The target is a helix-turn-helix protein from Evansella: MNTKPVLNFSLGKIIRLRRVSKGMKQETLAELADIDVSYISEIETGKRNPTYNVLYHLARALDTYPSEISKEVELDVYDKLEKHS

The starting nanobody, numbered straight along its chain: QVQLQESGGGLVQAGGSLRLSCAASGRPISSLTMGWFRQAPGKEREFVAAIDGSTGNTYDADSVKGRFAISRDNAKNTVYLQMNSLKPEDTAVYYCAAEDDGRYYVPPDGWDYWGQGTQVTVSS

Predicted starting complex, target first:
């Protein structure tokens, strides 16, 4: 089973929703997290997984913790994933 | 194909309350992320609130946090925006929007479907 699209889309959605809730543009988030705006765009569209280091900086820029983002992803995807058999 | 129809807009005095509705058709709202946006005259459209269809988690813009609440009724396939403590600055056209939770293509702003909008006017 390939979980990559489900996880990538969920993570990207949650990062985007947290960003827009704070009234931030992608460029602003990129500046605060010290990464390229193209990397933000790829994460938010589900095209790229962030490293944990990048996730940590994104979480700080969004005034939260990596654990809170991870928890939201787990809740979003839990029922969409089947156990590997 | 999803169609969205807003209702419940109108004229209300500052400090008052209003509840907007967005009826969805074509797909269950439990399979969508539903949201509200607004656009005041001469301003860019801004995010107001969203609810994740699968988890029920909500996201509120900082500008409305504590005053507005998004909710839903899956049986009626409808989302709501409860707006309390309204201010003249909340005057805008309010749009319902939806995005597909399982899509493999993402628009730049992330929202696939839009309603026609409903006017909210808050008088001082």
């Amino acid at each position: 089973m390939n979980t990559k699209p489900v996880l990538n889309f969920s993570l990207g959605k949650i990062i985007r929703l947290r960003r827009v809730s704070k009234g931030m543009k992608q460029e602003t988030l990129a500046e605060l997290a010290d990464i390229d705006v193209s990397y933000i765009s790829e994460i938010e569209t589900g095209k790229r997984n962030p490293t944990y280091n990048v996730l940590y900086h994104l979480a700080r820029a969004l005034d939260t913790y990596p654990s809170e983002i991870s928890k939201e992803v787990e809740l979003d995807v839990y029922d969409k994933l089947e156990k590997h058999s | 194909q999803v169609q969205l129809q807003e209702s419940g807009g109108g004229l209300v005095q500052a400090g008052g309350s209003l509840r907007l509705s967005c009826a969805a058709s074509g797909r269950p709202i439990s399979s969508l992320t539903m949201g509200w946006f607004r656009q005041a005259p001469g301003k860019e459209r801004e995010f107001v609130a969203a609810i994740d269809g699968s988890t029920g988690n909500t996201y509120d813009a900082d500008s409305v946090k504590g005053r507005f609440a998004i909710s839903r009724d899956n049986a009626k396939n409808t989302v709501y925006l409860q707006m309390n403590s309204l201010k003249p600055e909340d005057t805008a056209v309010y749009y319902c929007a939806a995005e597909d939770d399982g899509r493999y293509y993402v628009p730049p702003d992330g929202w696939d479907y839009w309603g026609q909008g409903t006017q909210v006017t808050v008088s001082s």

Every structure and binding effect described here is computed, and none has been measured.

What happens when the nanobody takes S54A in CDR2 and D101G in CDR3? Predicted binding is about the same. S54 hydrogen-bonds to target D76, which alanine only grazes, and glycine gives up the salt bridges from D101 to target K13 and K80. However, D101 also sits near the like charge of target D76, so relief from that repulsion may offset the losses. The starting design remains the incumbent, the best so far.

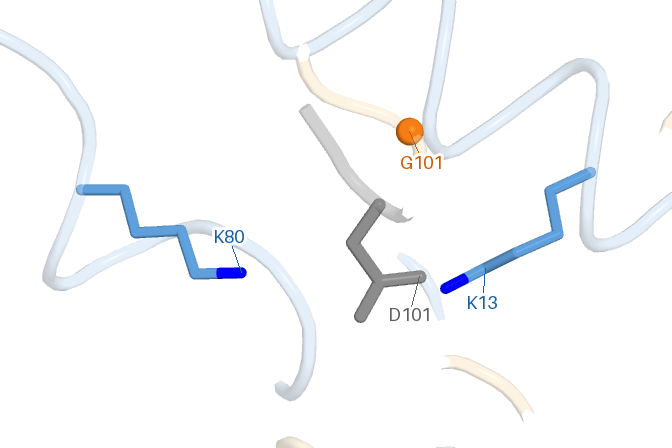
D101G beside target K13 and K80, with the old side chain in gray, the new in orange and the target's residues in blue. Here and below, any dashes link polar atoms that lie close in one sampled model; the discussion ignores those that don't recur across predictions.

How does CDR2 respond to A50L with D52I? This mutant is expected to be a weaker binder. Both new side chains settle against target L17, but the salt bridge from D52 to target K13 disappears. Elsewhere, the binder's D62 loses its backbone hydrogen bond to target S21 and D101 its salt bridge to target K80. The added hydrophobic contact apparently fails to cover those costs, and neither swap is kept.

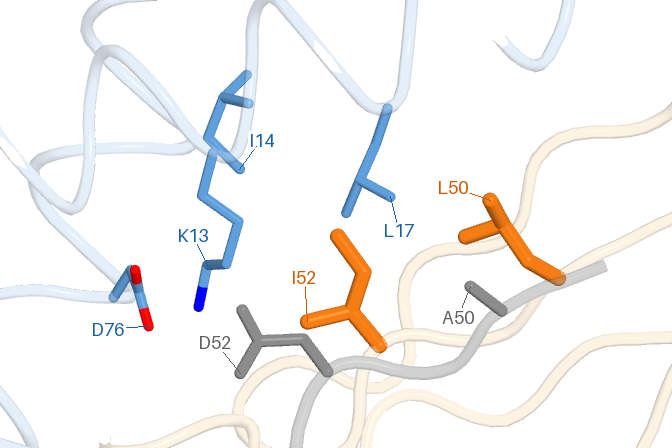
D52I and A50L with target K13, I14, L17 and D76.

What does Y59F, the removal of one hydroxyl in CDR2, do? Predicted binding holds steady. Y59 lies against target L17 and hydrogen-bonds to target E72. Phenylalanine cannot make that bond, but it stays on L17 and also meets target R18. The ring seems to matter more than the hydroxyl, and with nothing gained, the incumbent stands.

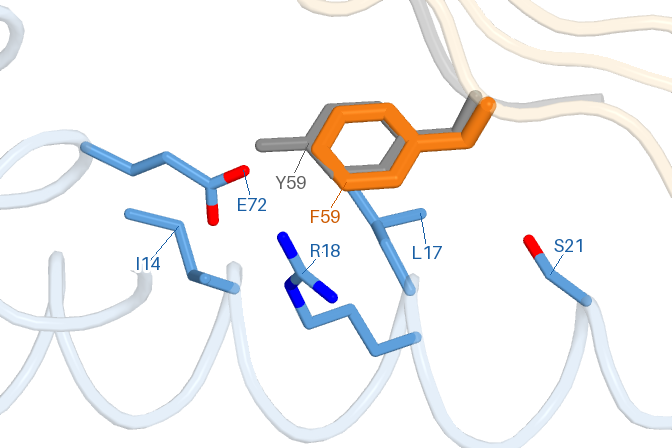
Y59F among target I14, L17, R18, S21 and E72.

What comes of three CDR3 swaps, D101T, V106G and G110R? By the model, the mutant is about as likely to bind as the incumbent. T101 replaces the aspartate's salt bridges with hydrogen bonding to target K13. Glycine at 106 abandons valine's contact with target F9 and T45, and R110 finds no lasting partner. The new hydrogen bonding may compensate for what is lost, but the swaps are not carried forward.

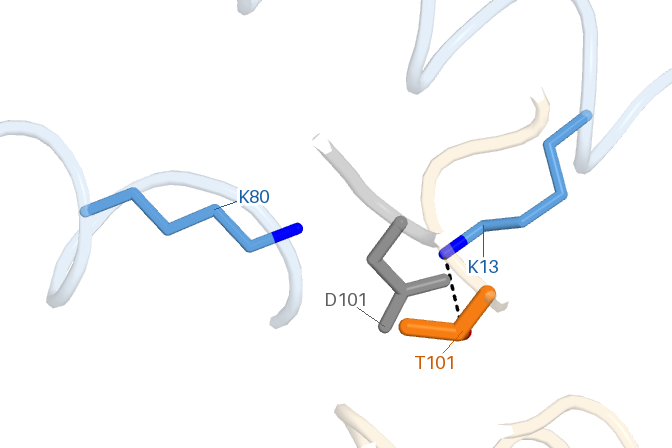
D101T next to target K13 and K80.

And Y104I with D109P, also in CDR3? There is no real change in predicted binding. Y104 rests on target P5 and F9, and D109 just brushes target R16, whereas neither replacement keeps a steady hold on the target. That suggests the tyrosine's packing is dispensable in this setting. The incumbent stays.

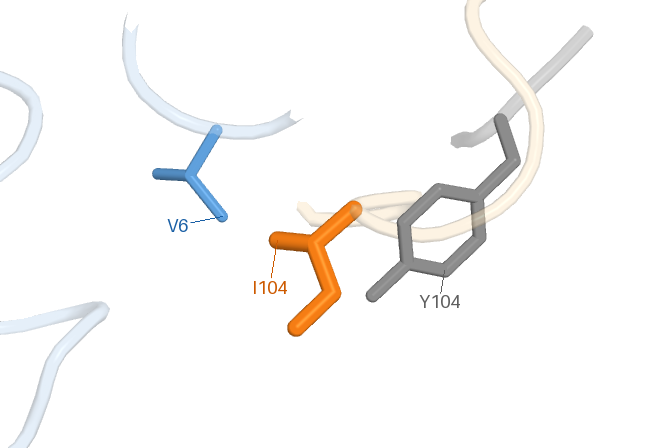
Y104I near target V6, with the old binder laid onto the new pose.

How does Y104F fare alongside G110L? The mutant is far less likely to bind, by the model, and no reliable complex emerges. Phenylalanine preserves the ring that sits on target P5 and F9, while leucine adds bulk where glycine only skims target R16. The leucine might disturb the shape of CDR3, but arginine was tolerated there, and the two swaps cannot be separated. Both are dropped.

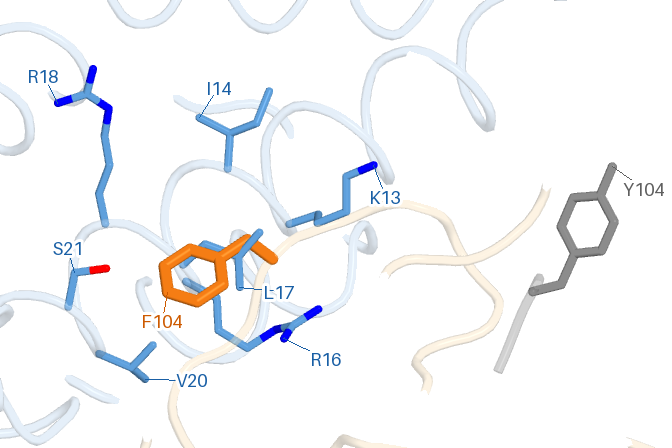
Y104F modelled on the incumbent's pose, with target K13, R16, L17 and nearby residues.

What about one swap in each loop, T33A in CDR1, D52P in CDR2 and Y104M in CDR3? Predicted binding is much weaker, and the model cannot place the nanobody with confidence. In the incumbent, T33 lightly touches target K13 and L17, D52 pairs with K13, and Y104 covers target P5 and F9. Proline removes the charge pair and restricts the backbone, a plausible cause, though any of the three could contribute. None is kept.

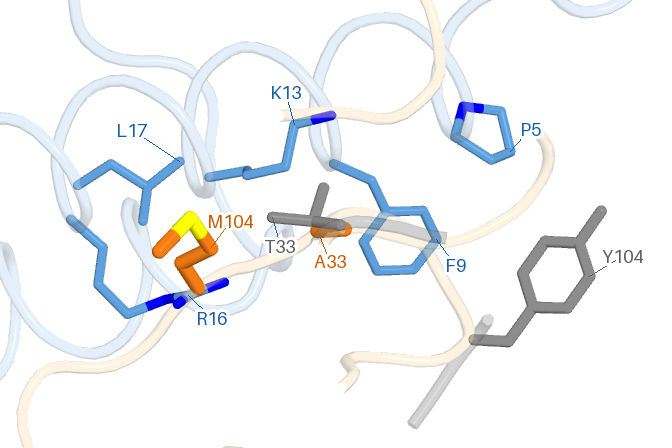
Y104M and T33A laid onto the incumbent's pose, with target P5, F9, K13, R16 and L17.

Where do S54V, E99S and G110R lead? They give what is expected to be a much weaker binder, without a dependable pose. Valine cannot reproduce the hydrogen bond from S54 to target D76, and serine cannot form the salt bridge from CDR3's E99 to target R16. An earlier mutant tolerated G110R, so the other swaps or the combination may be responsible. The incumbent is unchanged.

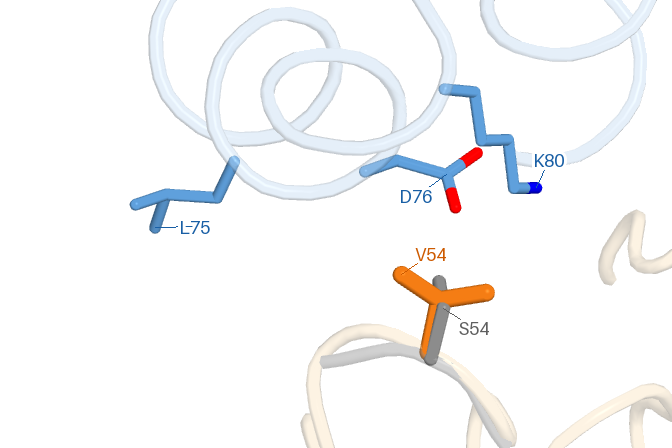
S54V placed on the incumbent's pose, near target L75, D76 and K80.

What does N57R do by itself in CDR2? Predicted binding is stronger. Asparagine hardly reaches target E72, but the longer arginine lies against it and forms a salt bridge. The new positive charge also comes close to target R18, a repulsion that the pairing with E72 seems to outweigh. This mutant becomes the incumbent.

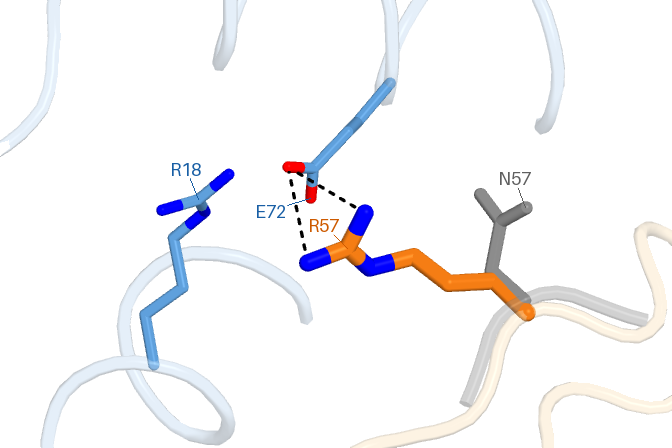
N57R with target R18 and E72.

With R57 in place, what is the effect of the hydrophobic trio T55L, D101I and Y104I? The model makes this mutant less likely to bind. In CDR2, L55 keeps threonine's contact with target L75 but not with D76, and the neighboring S54 loses its hydrogen bond to that aspartate. I101 trades salt bridges for packing against target S10, K13 and D76, while I104 scarcely meets target F9. Hydrocarbon probably suits this charged patch poorly, and the trio is set aside.

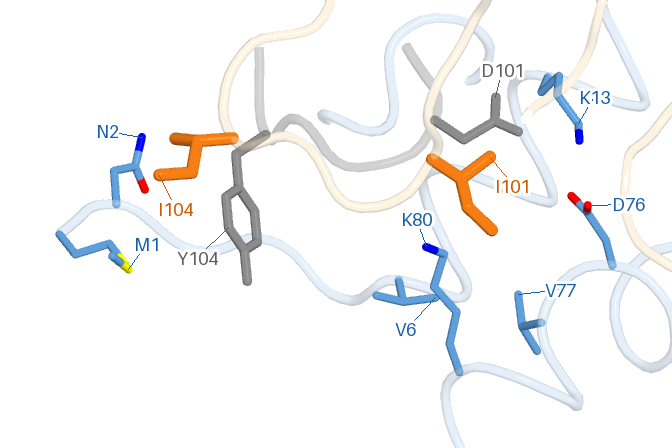
D101I and Y104I with target residues including V6, K13, D76 and K80.

How does CDR3 take E99I, R103Q and V106A together? The result is expected to be a stronger binder. I99 gives up the salt bridge to target R16 and instead nestles against target F9 and K13. The smaller A106 still touches target T45, and position 103 grazes F9 as before. Meanwhile, the backbones of the binder's P108 and D109 gain hydrogen bonds to R16, although S54 and T55 lose their hold on target D76.

The loop appears to find a better fit, with its backbone taking over the glutamate's former partner. No single swap can claim the credit, and all three enter the new incumbent.

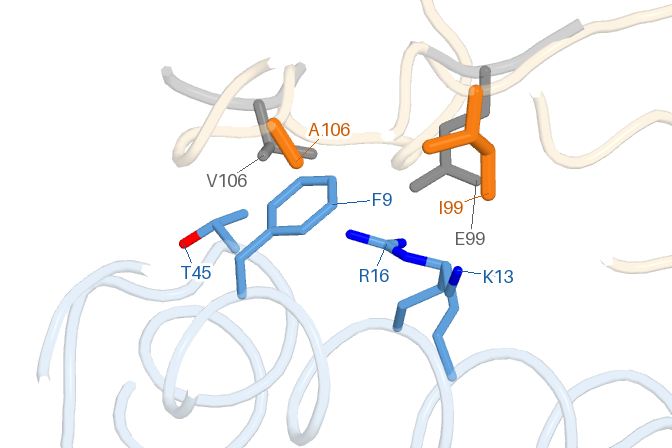
V106A and E99I with target F9, K13, R16 and T45.

What follows from G110S alone? Predicted binding becomes far weaker, and no trustworthy pose remains. G110 makes only glancing contact with target R16, so direct contacts do not explain the drop. Glycine allows backbone angles that other residues resist, and this version of CDR3 may need them, even though an earlier version accepted arginine. The glycine stays.

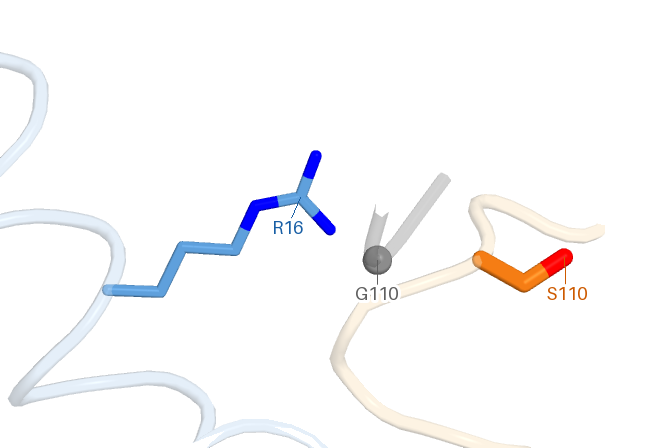
G110S beside target R16.

What if Y104K is paired with G110Q? By the model, this mutant is much less likely to bind. K104 leaves the tyrosine's spot on target P5 and V6 for target F9, and Q110 makes no stable contact. Target K13 loses both a hydrogen bond from the binder's T33 and packing from I99, although S54 and T55 return to target D76. Given the G110S result, replacing the glycine could be enough to account for this. Both swaps are discarded.

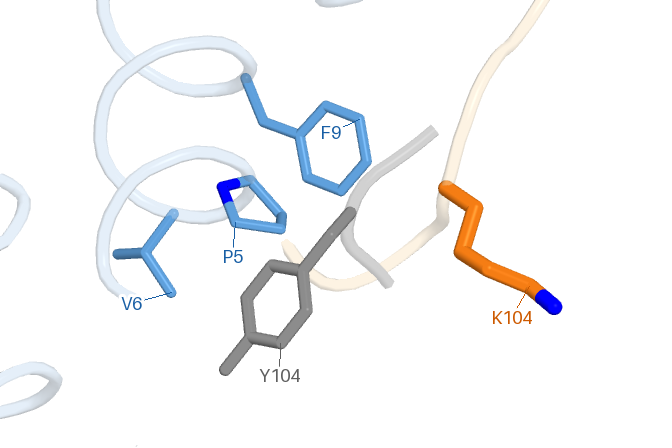
Y104K with target P5, V6 and F9.

How do the bulkier side chains of D52W and P107L work out? A much weaker binder is expected. Tryptophan spreads across target S10, K13, I14, L17 and D76, but sacrifices the salt bridge to K13. In CDR3, L107 loses proline's light touch on target R16 and T45, and A106 comes away from T45 too. Crowding at 52 or a looser loop without proline could be at fault, so the incumbent keeps both original residues.

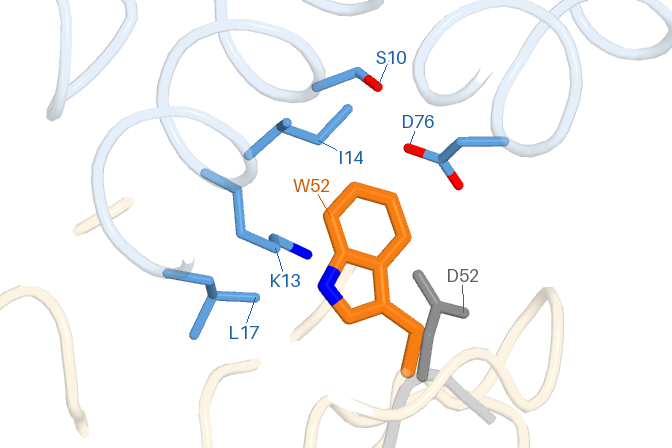
D52W against target S10, K13, I14, L17 and D76.

What does the single swap D101S do to the current loop? It leaves predicted binding far weaker. In the incumbent, D101 forms a salt bridge with target K13 and a backbone hydrogen bond with target K80, while serine merely brushes K80 and target F9. Glycine and threonine were tolerated here in earlier combinations, so the reliance on aspartate may be particular to the reworked CDR3. D101 is retained.

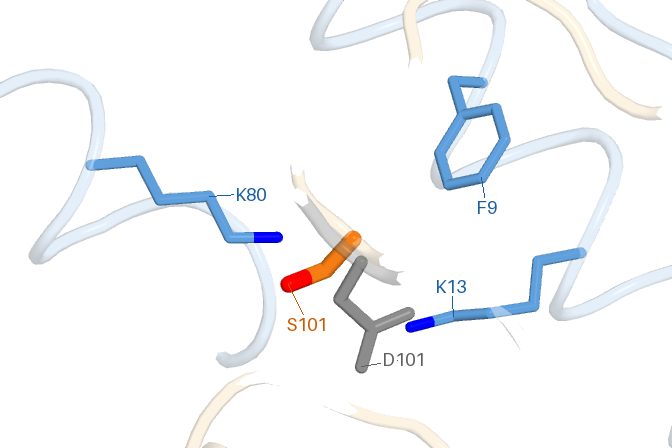
D101S near target F9, K13 and K80.

What about Y59V, back in CDR2? The mutant is far less likely to bind, by the model, which finds no convincing placement for it. Valine lacks both the ring that lies on target L17 and the hydroxyl that bonds to target E72. Since phenylalanine made little difference earlier, losing the broad aromatic surface is the likelier cause. Y59 stays.

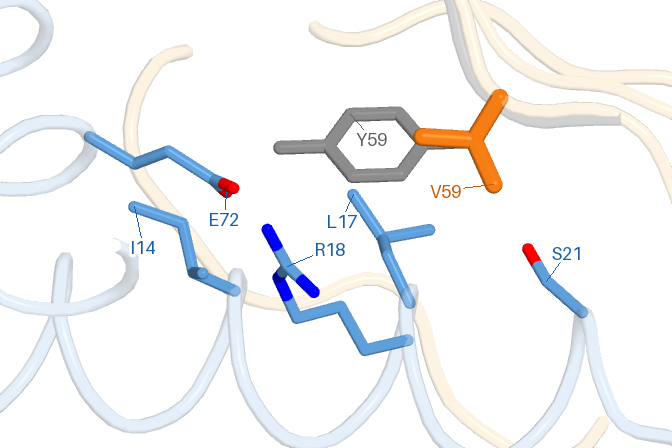
Y59V set onto the incumbent's pose, with target I14, L17, R18, S21 and E72.

Where does A106T with G110Y leave the design? Predicted binding is much weaker. Threonine only skims target T45, where alanine packed, and the large tyrosine does no more than graze target R16. The backbone hydrogen bond from the binder's P108 to R16 disappears, as does a salt bridge from its framework E44 to target K25. This again fits a CDR3 that depends on glycine at 110, though A106T may share the blame. Neither is adopted.

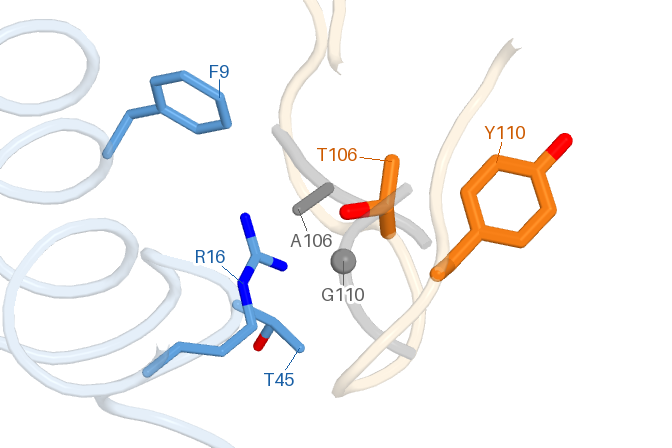
A106T and G110Y with target F9, R16 and T45.

What happens with D52Q and Y104E? This mutant is expected to be a stronger binder, and it becomes the incumbent. Q52 gives up the salt bridge to target K13 but packs against both K13 and target D76, without aspartate's repulsion from the latter. Next door, S54 regains its hydrogen bond to D76. E104 stays on target P5 and lets go of V6. A neutral, polar residue plausibly suits the spot between opposite charges, but the two swaps are not tested apart.

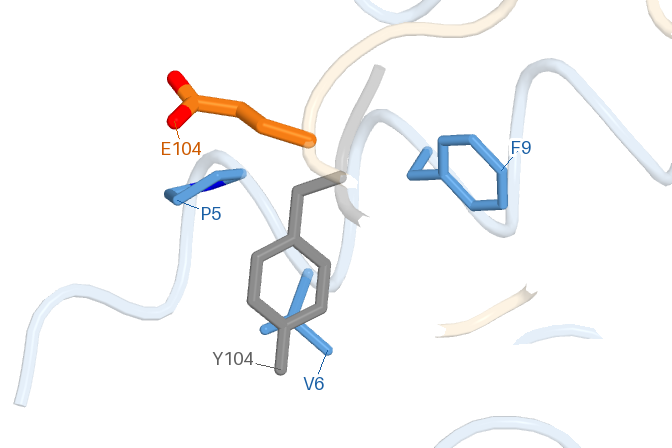
Y104E with target P5, V6 and F9.

That mutant is the best design overall, carrying D52Q, N57R, E99I, R103Q, Y104E and V106A. Its predicted binding is far stronger than the starting nanobody's, and its interface is modelled with confidence. Its sequence is: QVQLQESGGGLVQAGGSLRLSCAASGRPISSLTMGWFRQAPGKEREFVAAIQGSTGRTYDADSVKGRFAISRDNAKNTVYLQMNSLKPEDTAVYYCAAIDDGQEYAPPDGWDYWGQGTQVTVSS

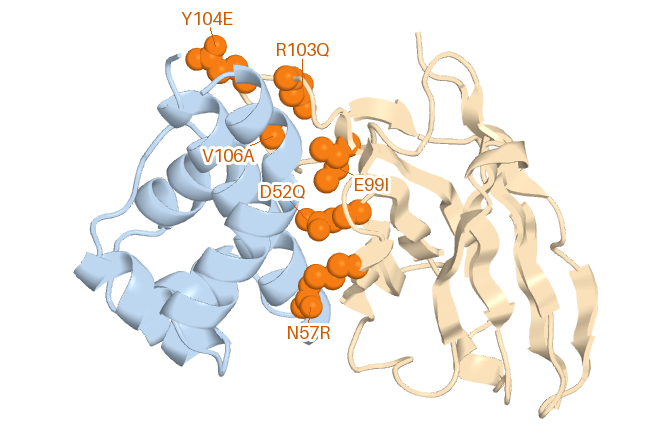
The final complex, with the target in pale blue, the binder in pale orange and the side chains that differ from the start as orange spheres.

So what does this target want from a binder? The predictions favor aromatic cover for the helix face around target L17, V20 and S21, supplied by the binder's F47, Y59 and W111, with the ring at 59 looking especially important. They also favor a long, positive side chain at 57 to reach target E72, the one improvement traced to a single swap.

Around target K13, D76 and K80, the preferred residues are mostly polar: threonine at 33, serine at 54, aspartate at 101 and glutamine at 52, the last supported only alongside E104. In CDR3, the best-ranked arrangement puts isoleucine at 99 against target F9 and K13, a small residue at 106 by target T45, and the backbone of P108 on target R16.

The predictions argue against shrinking Y59 to valine and, once CDR3 takes this form, against replacing G110 or cutting D101 to serine. Mutants with isoleucine, proline or tryptophan at 52 also fare worse, always in company with other swaps, which suggests that extra hydrophobic contact is a poor substitute for matching this target's charges.